# A helical minibinder against a putative histidine kinase from Cytophagales

A binder that lies across exposed helices has to cover nonpolar side chains while accommodating the charged groups beside them, which are costly to strip of water. That was the problem posed by this site on a putative histidine kinase acting on RcsB, from Cytophagales.

The target sequence, possibly a single domain of the protein: MVKKILLADDSPVIQTLSKKIFQGQGYEIKGIKTGTKVLEEIEKNDYDVVILDIILPGADGMELAREIRGFKDKKKADIPIIAISGNYKNYSKSDFDEVGINEYLIKPLDYDALVNAVKKHTQ

The starting design, an 86-residue minibinder: HLTVKDAQEFVRTMVGFGRRAQRKSPKAAPRIEKRIQGLQRAGDRLMAVAAEGGSGPGFRARIAAKVDDVLNALGALLAEIFKALQ

Here is the predicted structure of the unmutated complex.
């Protein structure tokens, strides 16, 4: 069964590279560029992992992670979340753990690290 | 719609990914090097067209064609990276 990625990030470079990389790895990947669609997308569709930019137009990624963990559907509430951010100094590991973020990656992205993180949580 | 600036960052980022894959797989390093050089050449040709300058649909079409060349060279590089990491 093909694993499905939701990518929430407003960078056209990250969207394009991630789609090419993960499609080449046999994943399905859906990209959205605003935070306002994240919760709706997860409610309507089944994803195996979410890659979530913490700073995203329309929503705070930390708040989105907390809200995802609050879904009544436990399968969706437990979806692995990989956070990405360019401003890691504002957050500690414990901040991410508290909202239920499973992994955290720093921009500019190391795409080898991103692929490894996705594989870890989908395999 | 990738811009010229997006394509430049795209090339730089993926050359970095390719260099890391070379270090992890010395056996595949010559094939990955060939693809890195192809990607860099595609990027250089895009920059040459951009430096000529221009406007209108003819110029935009030439830019789009060179961006497509960058994307094709990336595909070739990614195929070698994934083969090497299997």
């Amino acid at each position: 069964m093909v694993k499905k990625i939701l990518l929430a990030d407003d960078s056209p470079v990250i969207q394009t590279l991630s789609k090419k990389i993960f499609q080449g790895q046999g994943y399905e990947i859906k990209g959205i560029k605003t935070g306002t669609k994240v919760l709706e997308e997860i409610e309507k569709n089944d994803y195996d992992v979410v890659i979530l930019d913490i700073i995203l137009p329309g929503a705070d990624g930390m708040e989105l992670a907390r809200e995802i963990r609050g879904f009544k559907d436990k399968k969706k509430a437990d979806i692995p979340i990989i956070a990405i951010s360019g401003n890691y100094k504002n957050y500690s590991k414990s901040d991410f753990d508290e909202v239920g973020i499973n992994e955290y990656l720093i921009k500019p992205l190391d795409y080898d690290a991103l692929v490894n993180a996705v594989k870890k949580h989908t395999q | 719609h990738l811009t010229v600036k997006d394509a430049q960052e795209f090339v730089r980022t993926m050359v970095g990914f390719g260099r890391r894959a070379q270090r992890k797989s010395p056996k595949a390093a010559p094939r990955i090097e060939k693809r890195i050089q192809g990607l860099q050449r595609a990027g250089d040709r895009l920059m040459a067209v951009a430096a000529e300058g221009g406007s209108g649909p003819g110029f935009r079409a030439r830019i789009a064609a060179k961006v497509d060349d960058v994307l094709n060279a990336l595909g070739a590089l990614l195929a070698e990276i994934f083969k090497a990491l299997q």

All structures and outcomes here were computed, and none was confirmed by experiment. The binder met the target with its first and third helices. Each variant was made from the best design so far, the current lead, and compared with it.

## Side chains along helices 1 and 3

The first variant changed E to W at position 9, in helix 1, where the glutamate rested against target V13. The result was a decline in predicted binding. The complex could not be modelled with confidence, so there were no new contacts to inspect; the indole may have been too bulky for this spot.

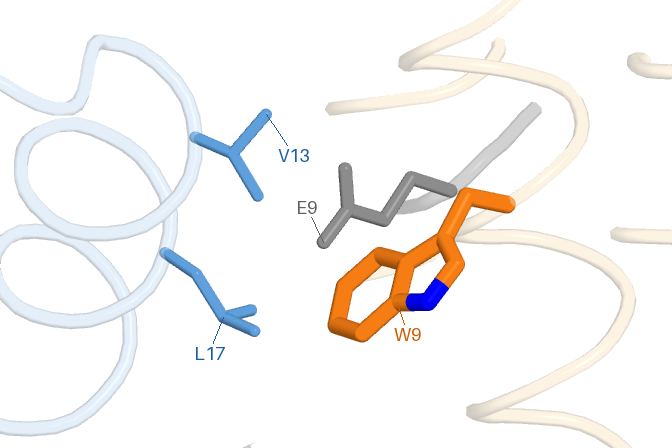
E to W at position 9 near target V13 and L17, with the old side chain in gray, the new one in orange and target residues in blue. Here and below, any dashes link polar atoms that lie close in one sampled model; the description keeps to bonds found in a majority of the models.

On helix 3, binder F82 covered target I21, G24 and Q25. When F to Q at position 82 was set against the current lead, the predicted advantage went to the lead. No reliable placement emerged. A glycine leaves a flat patch on a helix, and a ring probably covered target G24 better than a flexible amide could.

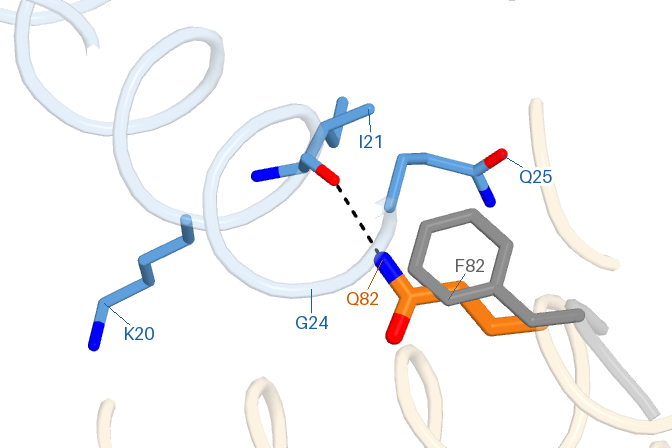
F to Q at position 82, with target K20, I21, G24 and Q25.

Binder L71, earlier in the same helix, lay against target K20. With L to S at position 71, binding was expected to be reduced. The binding mode became uncertain, perhaps because this design depended on leucine to hold the hydrocarbon stem of the lysine.

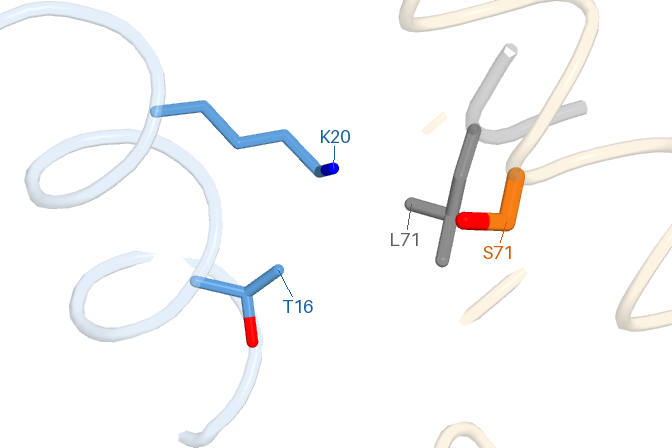
L to S at position 71, with target T16 and K20.

In helix 1, binder K24 only grazed target D112. Relative to the current lead, K to G at position 24 weakened the modelled association, and no dependable structure resulted. So faint a contact hardly explained the loss, although glycine could have loosened the helix as well as removing a positive charge near an acid.

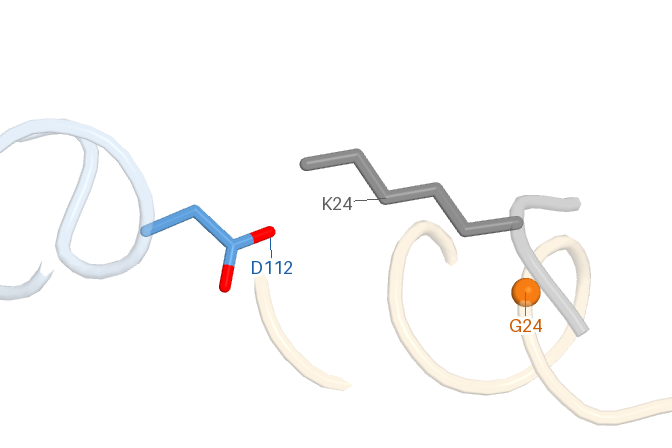
K to G at position 24, with target D112.

The next mutation, F to D at position 82, again replaced the ring over target I21, G24 and Q25. It brought a drop in computed binding. The binder found no settled position, plausibly because a carboxylate is expensive to bury against isoleucine and glycine.

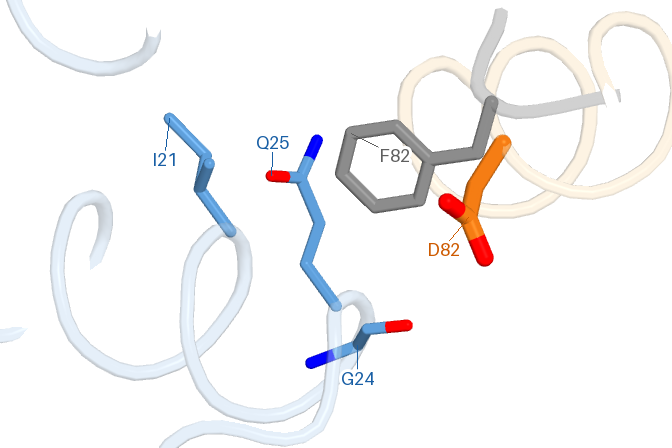
F to D at position 82, with target I21, G24 and Q25.

Binder F17, in helix 1, reached target I21, Y111 and D112. Between F to H at position 17 and the current lead, the prediction favored the lead, which was still the starting design. The variant's geometry was unresolved, but the smaller, more polar imidazole presumably suited the isoleucine and tyrosine less well.

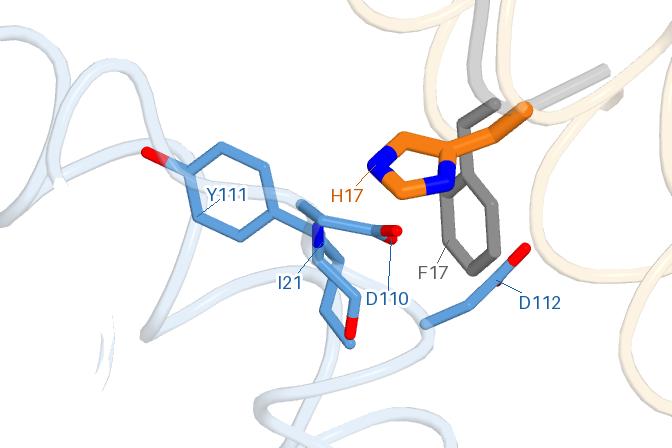
F to H at position 17, with target I21, D110, Y111 and D112.

## The middle of helix 3

Binder G75 had no consistent contact with the target. With G to D at position 75, predicted binding was greatly enhanced, and this variant became the current lead. The aspartate formed a salt bridge with target K20, a lysine that had been flanked by binder leucines in the starting design. Pairing that charge was the likely benefit, though replacing a glycine may also have steadied the helix.

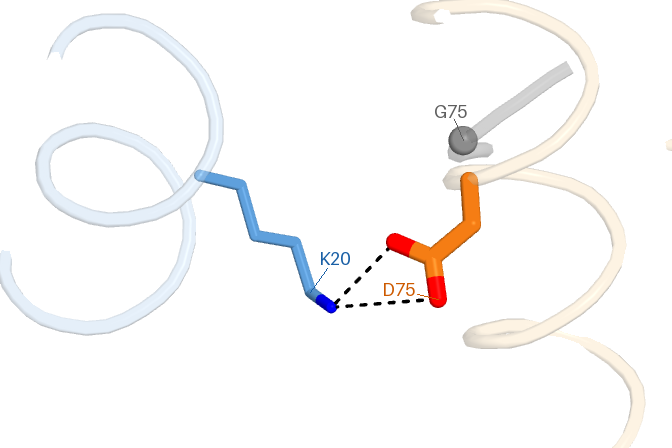
G to D at position 75, with target K20.

Next door, binder L74 pressed on target L17 and K20. Relative to the new lead, L to I at position 74 strengthened the computed association by a wide margin, and it was carried forward. The isoleucine only brushed those same residues, while binder L71 gained contact with target K20 and binder F17 lost its packing on target I21. These contacts did not account for so large a gain; the branched side chain may have adjusted how the helices were seated.

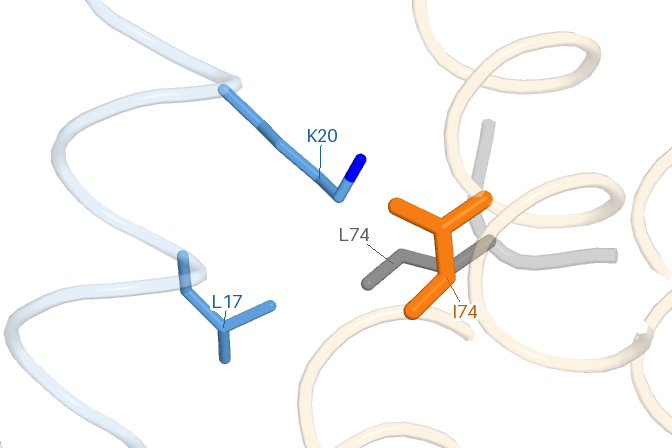
L to I at position 74, with target L17 and K20.

## Helix 1 opposite target Y111 and D112

In this lead, binder F17 leaned on target Y111 and D112. Introducing F to H at position 17 here gave a steep decline in predicted binding. The histidine made only glancing contact with target I21, Y111 and D112, and binder R20 no longer packed against target D112. Histidine had now fared worse in both backgrounds, which suggested that the position needed a larger or less polar ring.

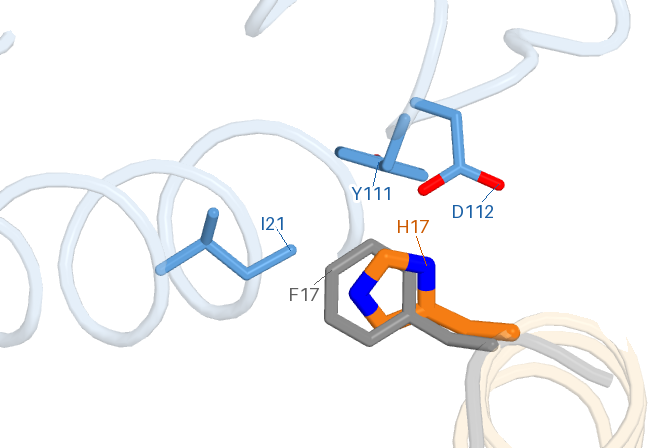
F to H at position 17, with target I21, Y111 and D112.

Binder R20, paired with target D110 at the start, now lay along target D112 and formed a salt bridge with it. In the comparison of R to M at position 20 with the current lead, the lead had the computed advantage. Methionine still touched target D112 but could not pair with its charge. Binder F17 and I74 gained packing on target I21 and L17, respectively, which apparently did not repay the lost bridge.

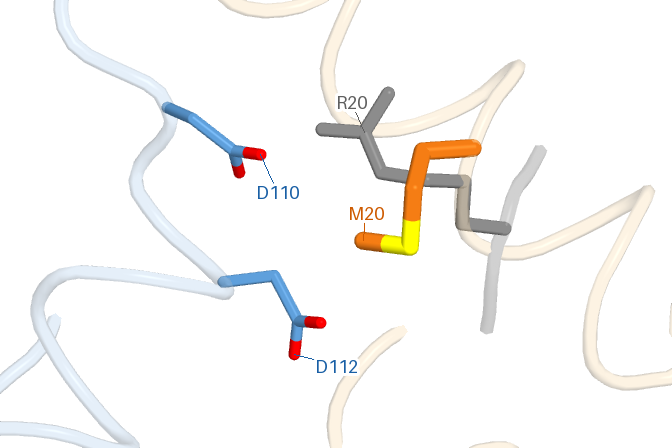
R to M at position 20, with target D110 and D112.

One turn along, binder K24 had by now also formed a salt bridge with target D112. With K to R at position 24, binding was predicted to improve, and the variant took over as the current lead. Arginine kept the same bridge, so the contacts alone did not explain the gain. Its longer reach and flat guanidinium group may have met the carboxylate at a better angle.

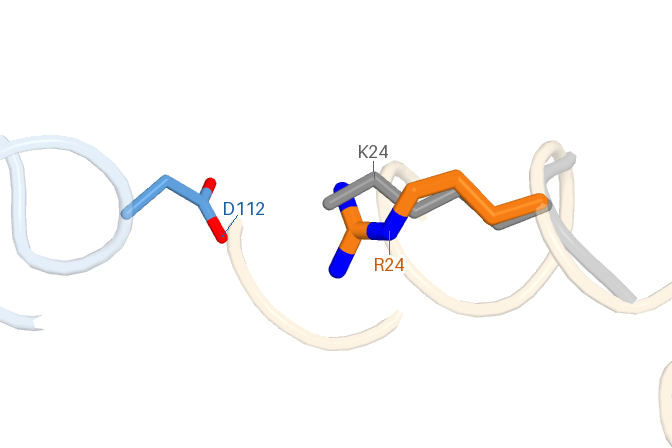
K to R at position 24, with target D112.

## Along the target helix from V13 to Q25

Binder F10, in helix 1, sat on target V13, T16 and L17. Compared with the current lead, F to M at position 10 strengthened the modelled association, and the mutation was kept. Methionine covered the same residues, while binder L2 gained packing on target P12 and binder I74 on target L17. A flexible, nonpolar chain probably let the surfaces settle together more closely than the rigid ring had.

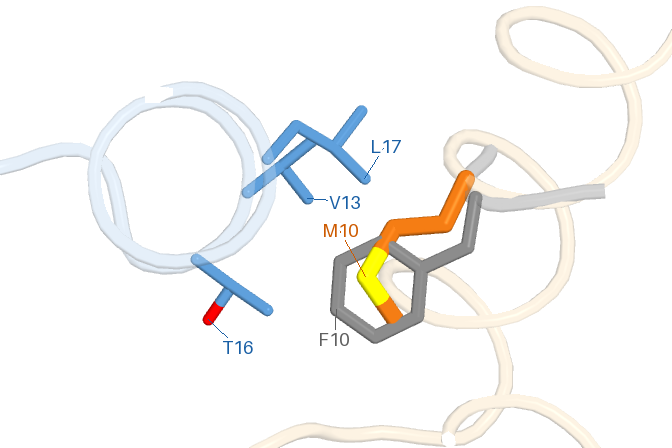
F to M at position 10, with target V13, T16 and L17.

Binder F82 still lay over target I21, G24 and Q25. Introducing F to W at position 82 produced no real shift in predicted binding, and phenylalanine stayed. Tryptophan contacted the same patch. Together with the glutamine and aspartate variants, made in the starting background, this suggested a preference for a broad hydrophobic face, with no reward for extra size.

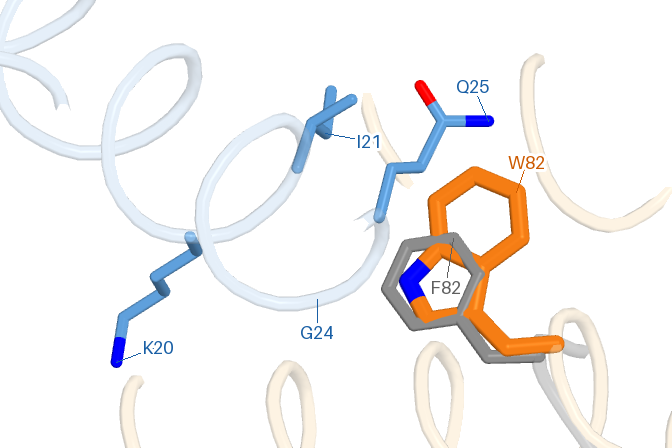
F to W at position 82, with target K20, I21, G24 and Q25.

The mutation L to S at position 71 then came up again, with the leucine resting on target K20. Against the current lead, the prediction was a tie, so leucine was retained. The serine made a hydrogen bond to target K20. The same mutation had hurt the starting design; possibly the intervening changes, including binder D75 beside that lysine, had made the leucine dispensable.

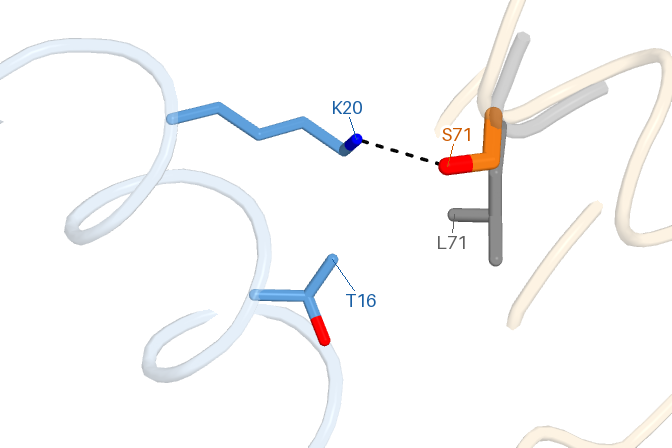
L to S at position 71, with target T16 and K20.

Binder M10 was nestled against target V13, T16 and L17. With M to K at position 10, binding was expected to be sharply reduced. No trustworthy model of the complex was obtained. Lysine resembles methionine in length and flexibility, so the likely cause was its charge, placed against valine and leucine with no acid to pair with.

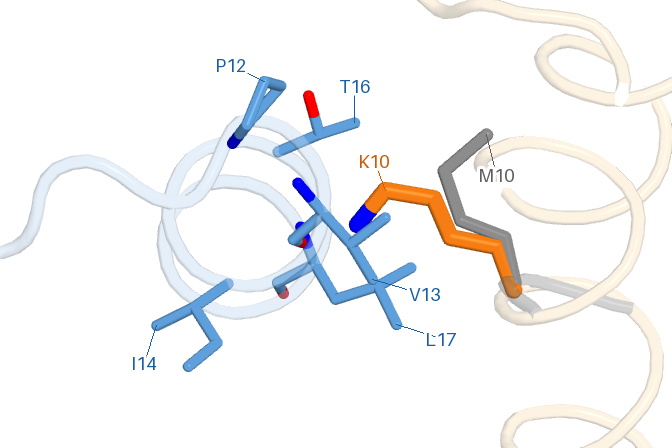
M to K at position 10, laid onto the earlier design's pose, with target P12, V13, I14, T16 and L17.

## The rim around target P12 and V13

Binder E9 still touched target V13. Relative to the current lead, E to V at position 9 left the computed association essentially unaltered and was not adopted. Valine made the same contact, suggesting that the methylene groups of glutamate already supplied what this edge could use.

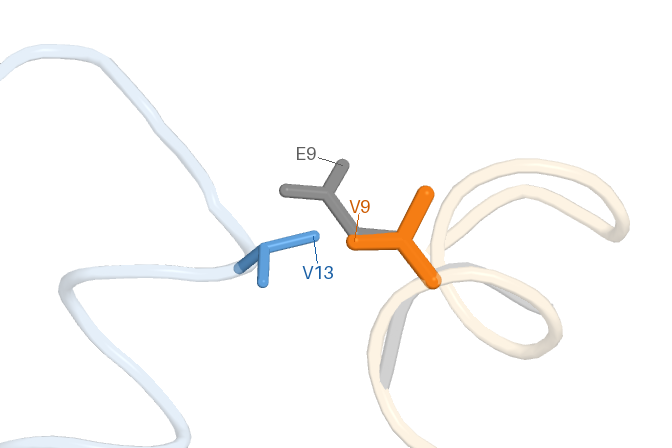
E to V at position 9, with target V13.

Another variant put a longer nonpolar chain in place of that glutamate beside target V13, with E to M at position 9. It gave no appreciable change in predicted binding, and the lead stood. Methionine also rested on target V13, so the charge seemed unimportant here. Tryptophan had been tried only in the starting design, and its penalty could have reflected either bulk or background.

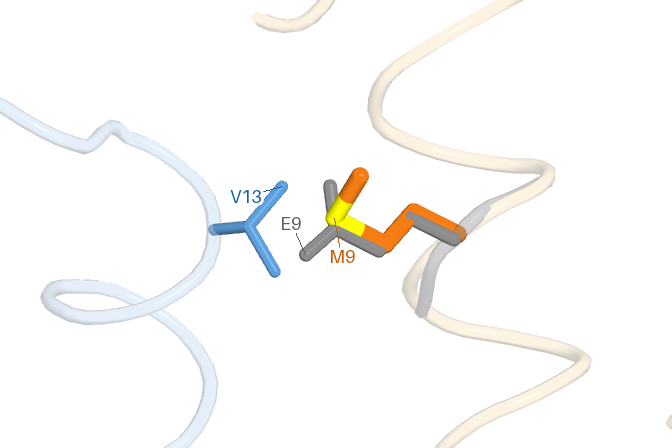
E to M at position 9, with target V13.

Binder L2, in the loop ahead of helix 1, contacted target P12. Weighed against the current lead, L to Y at position 2 came out about even in modelled binding and was not kept. Tyrosine held on to target P12 and added packing and a hydrogen bond with target T16, while binder L71 lost its contact with target K20. The gain and loss may have cancelled, or a hydrogen bond at the rim may have been worth little in competition with water.

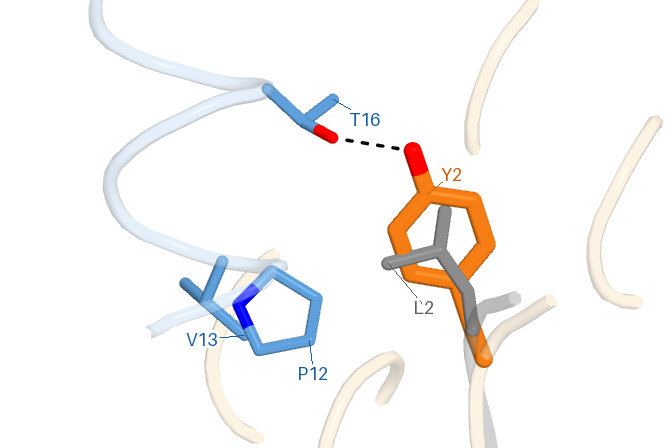
L to Y at position 2, with target P12, V13 and T16.

## The interface as a whole

The best design overall carried F to M at position 10, K to R at position 24, L to I at position 74 and G to D at position 75. Its predicted binding was far better than that of the starting design, and its interface was modelled with confidence.

Its sequence: HLTVKDAQEMVRTMVGFGRRAQRRSPKAAPRIEKRIQGLQRAGDRLMAVAAEGGSGPGFRARIAAKVDDVLNAIDALLAEIFKALQ

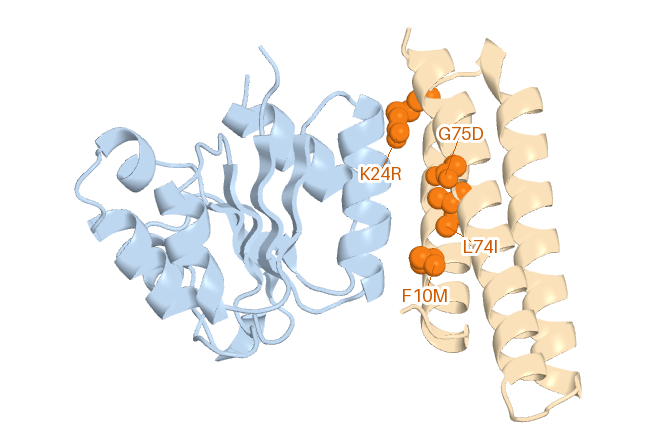
The final complex, with the target in pale blue, the binder in pale orange and the side chains that differ from the start as orange spheres.

The predictions favored a nonpolar strip over target V13, L17, I21 and Y111. On the binder, that meant flexible methionine at position 10, phenylalanine at 17, isoleucine in preference to leucine at 74, and phenylalanine or tryptophan at 82. Binder T13, M14 and L78 completed the strip but were never varied. Beside it, the predictions favored partners for the target's charges: aspartate at binder position 75 for target K20, and arginines at binder positions 20 and 24 for target D112.

Binder positions 2, 9 and 71 tolerated the substitutions tried in the best design, without any computed gain. The changes to avoid, by the same predictions, were lysine at position 10, histidine at 17, a polar or acidic side chain at 82 and loss of the positive charge at 20, along with glycine at 24, tryptophan at 9 and serine at 71 in the starting background.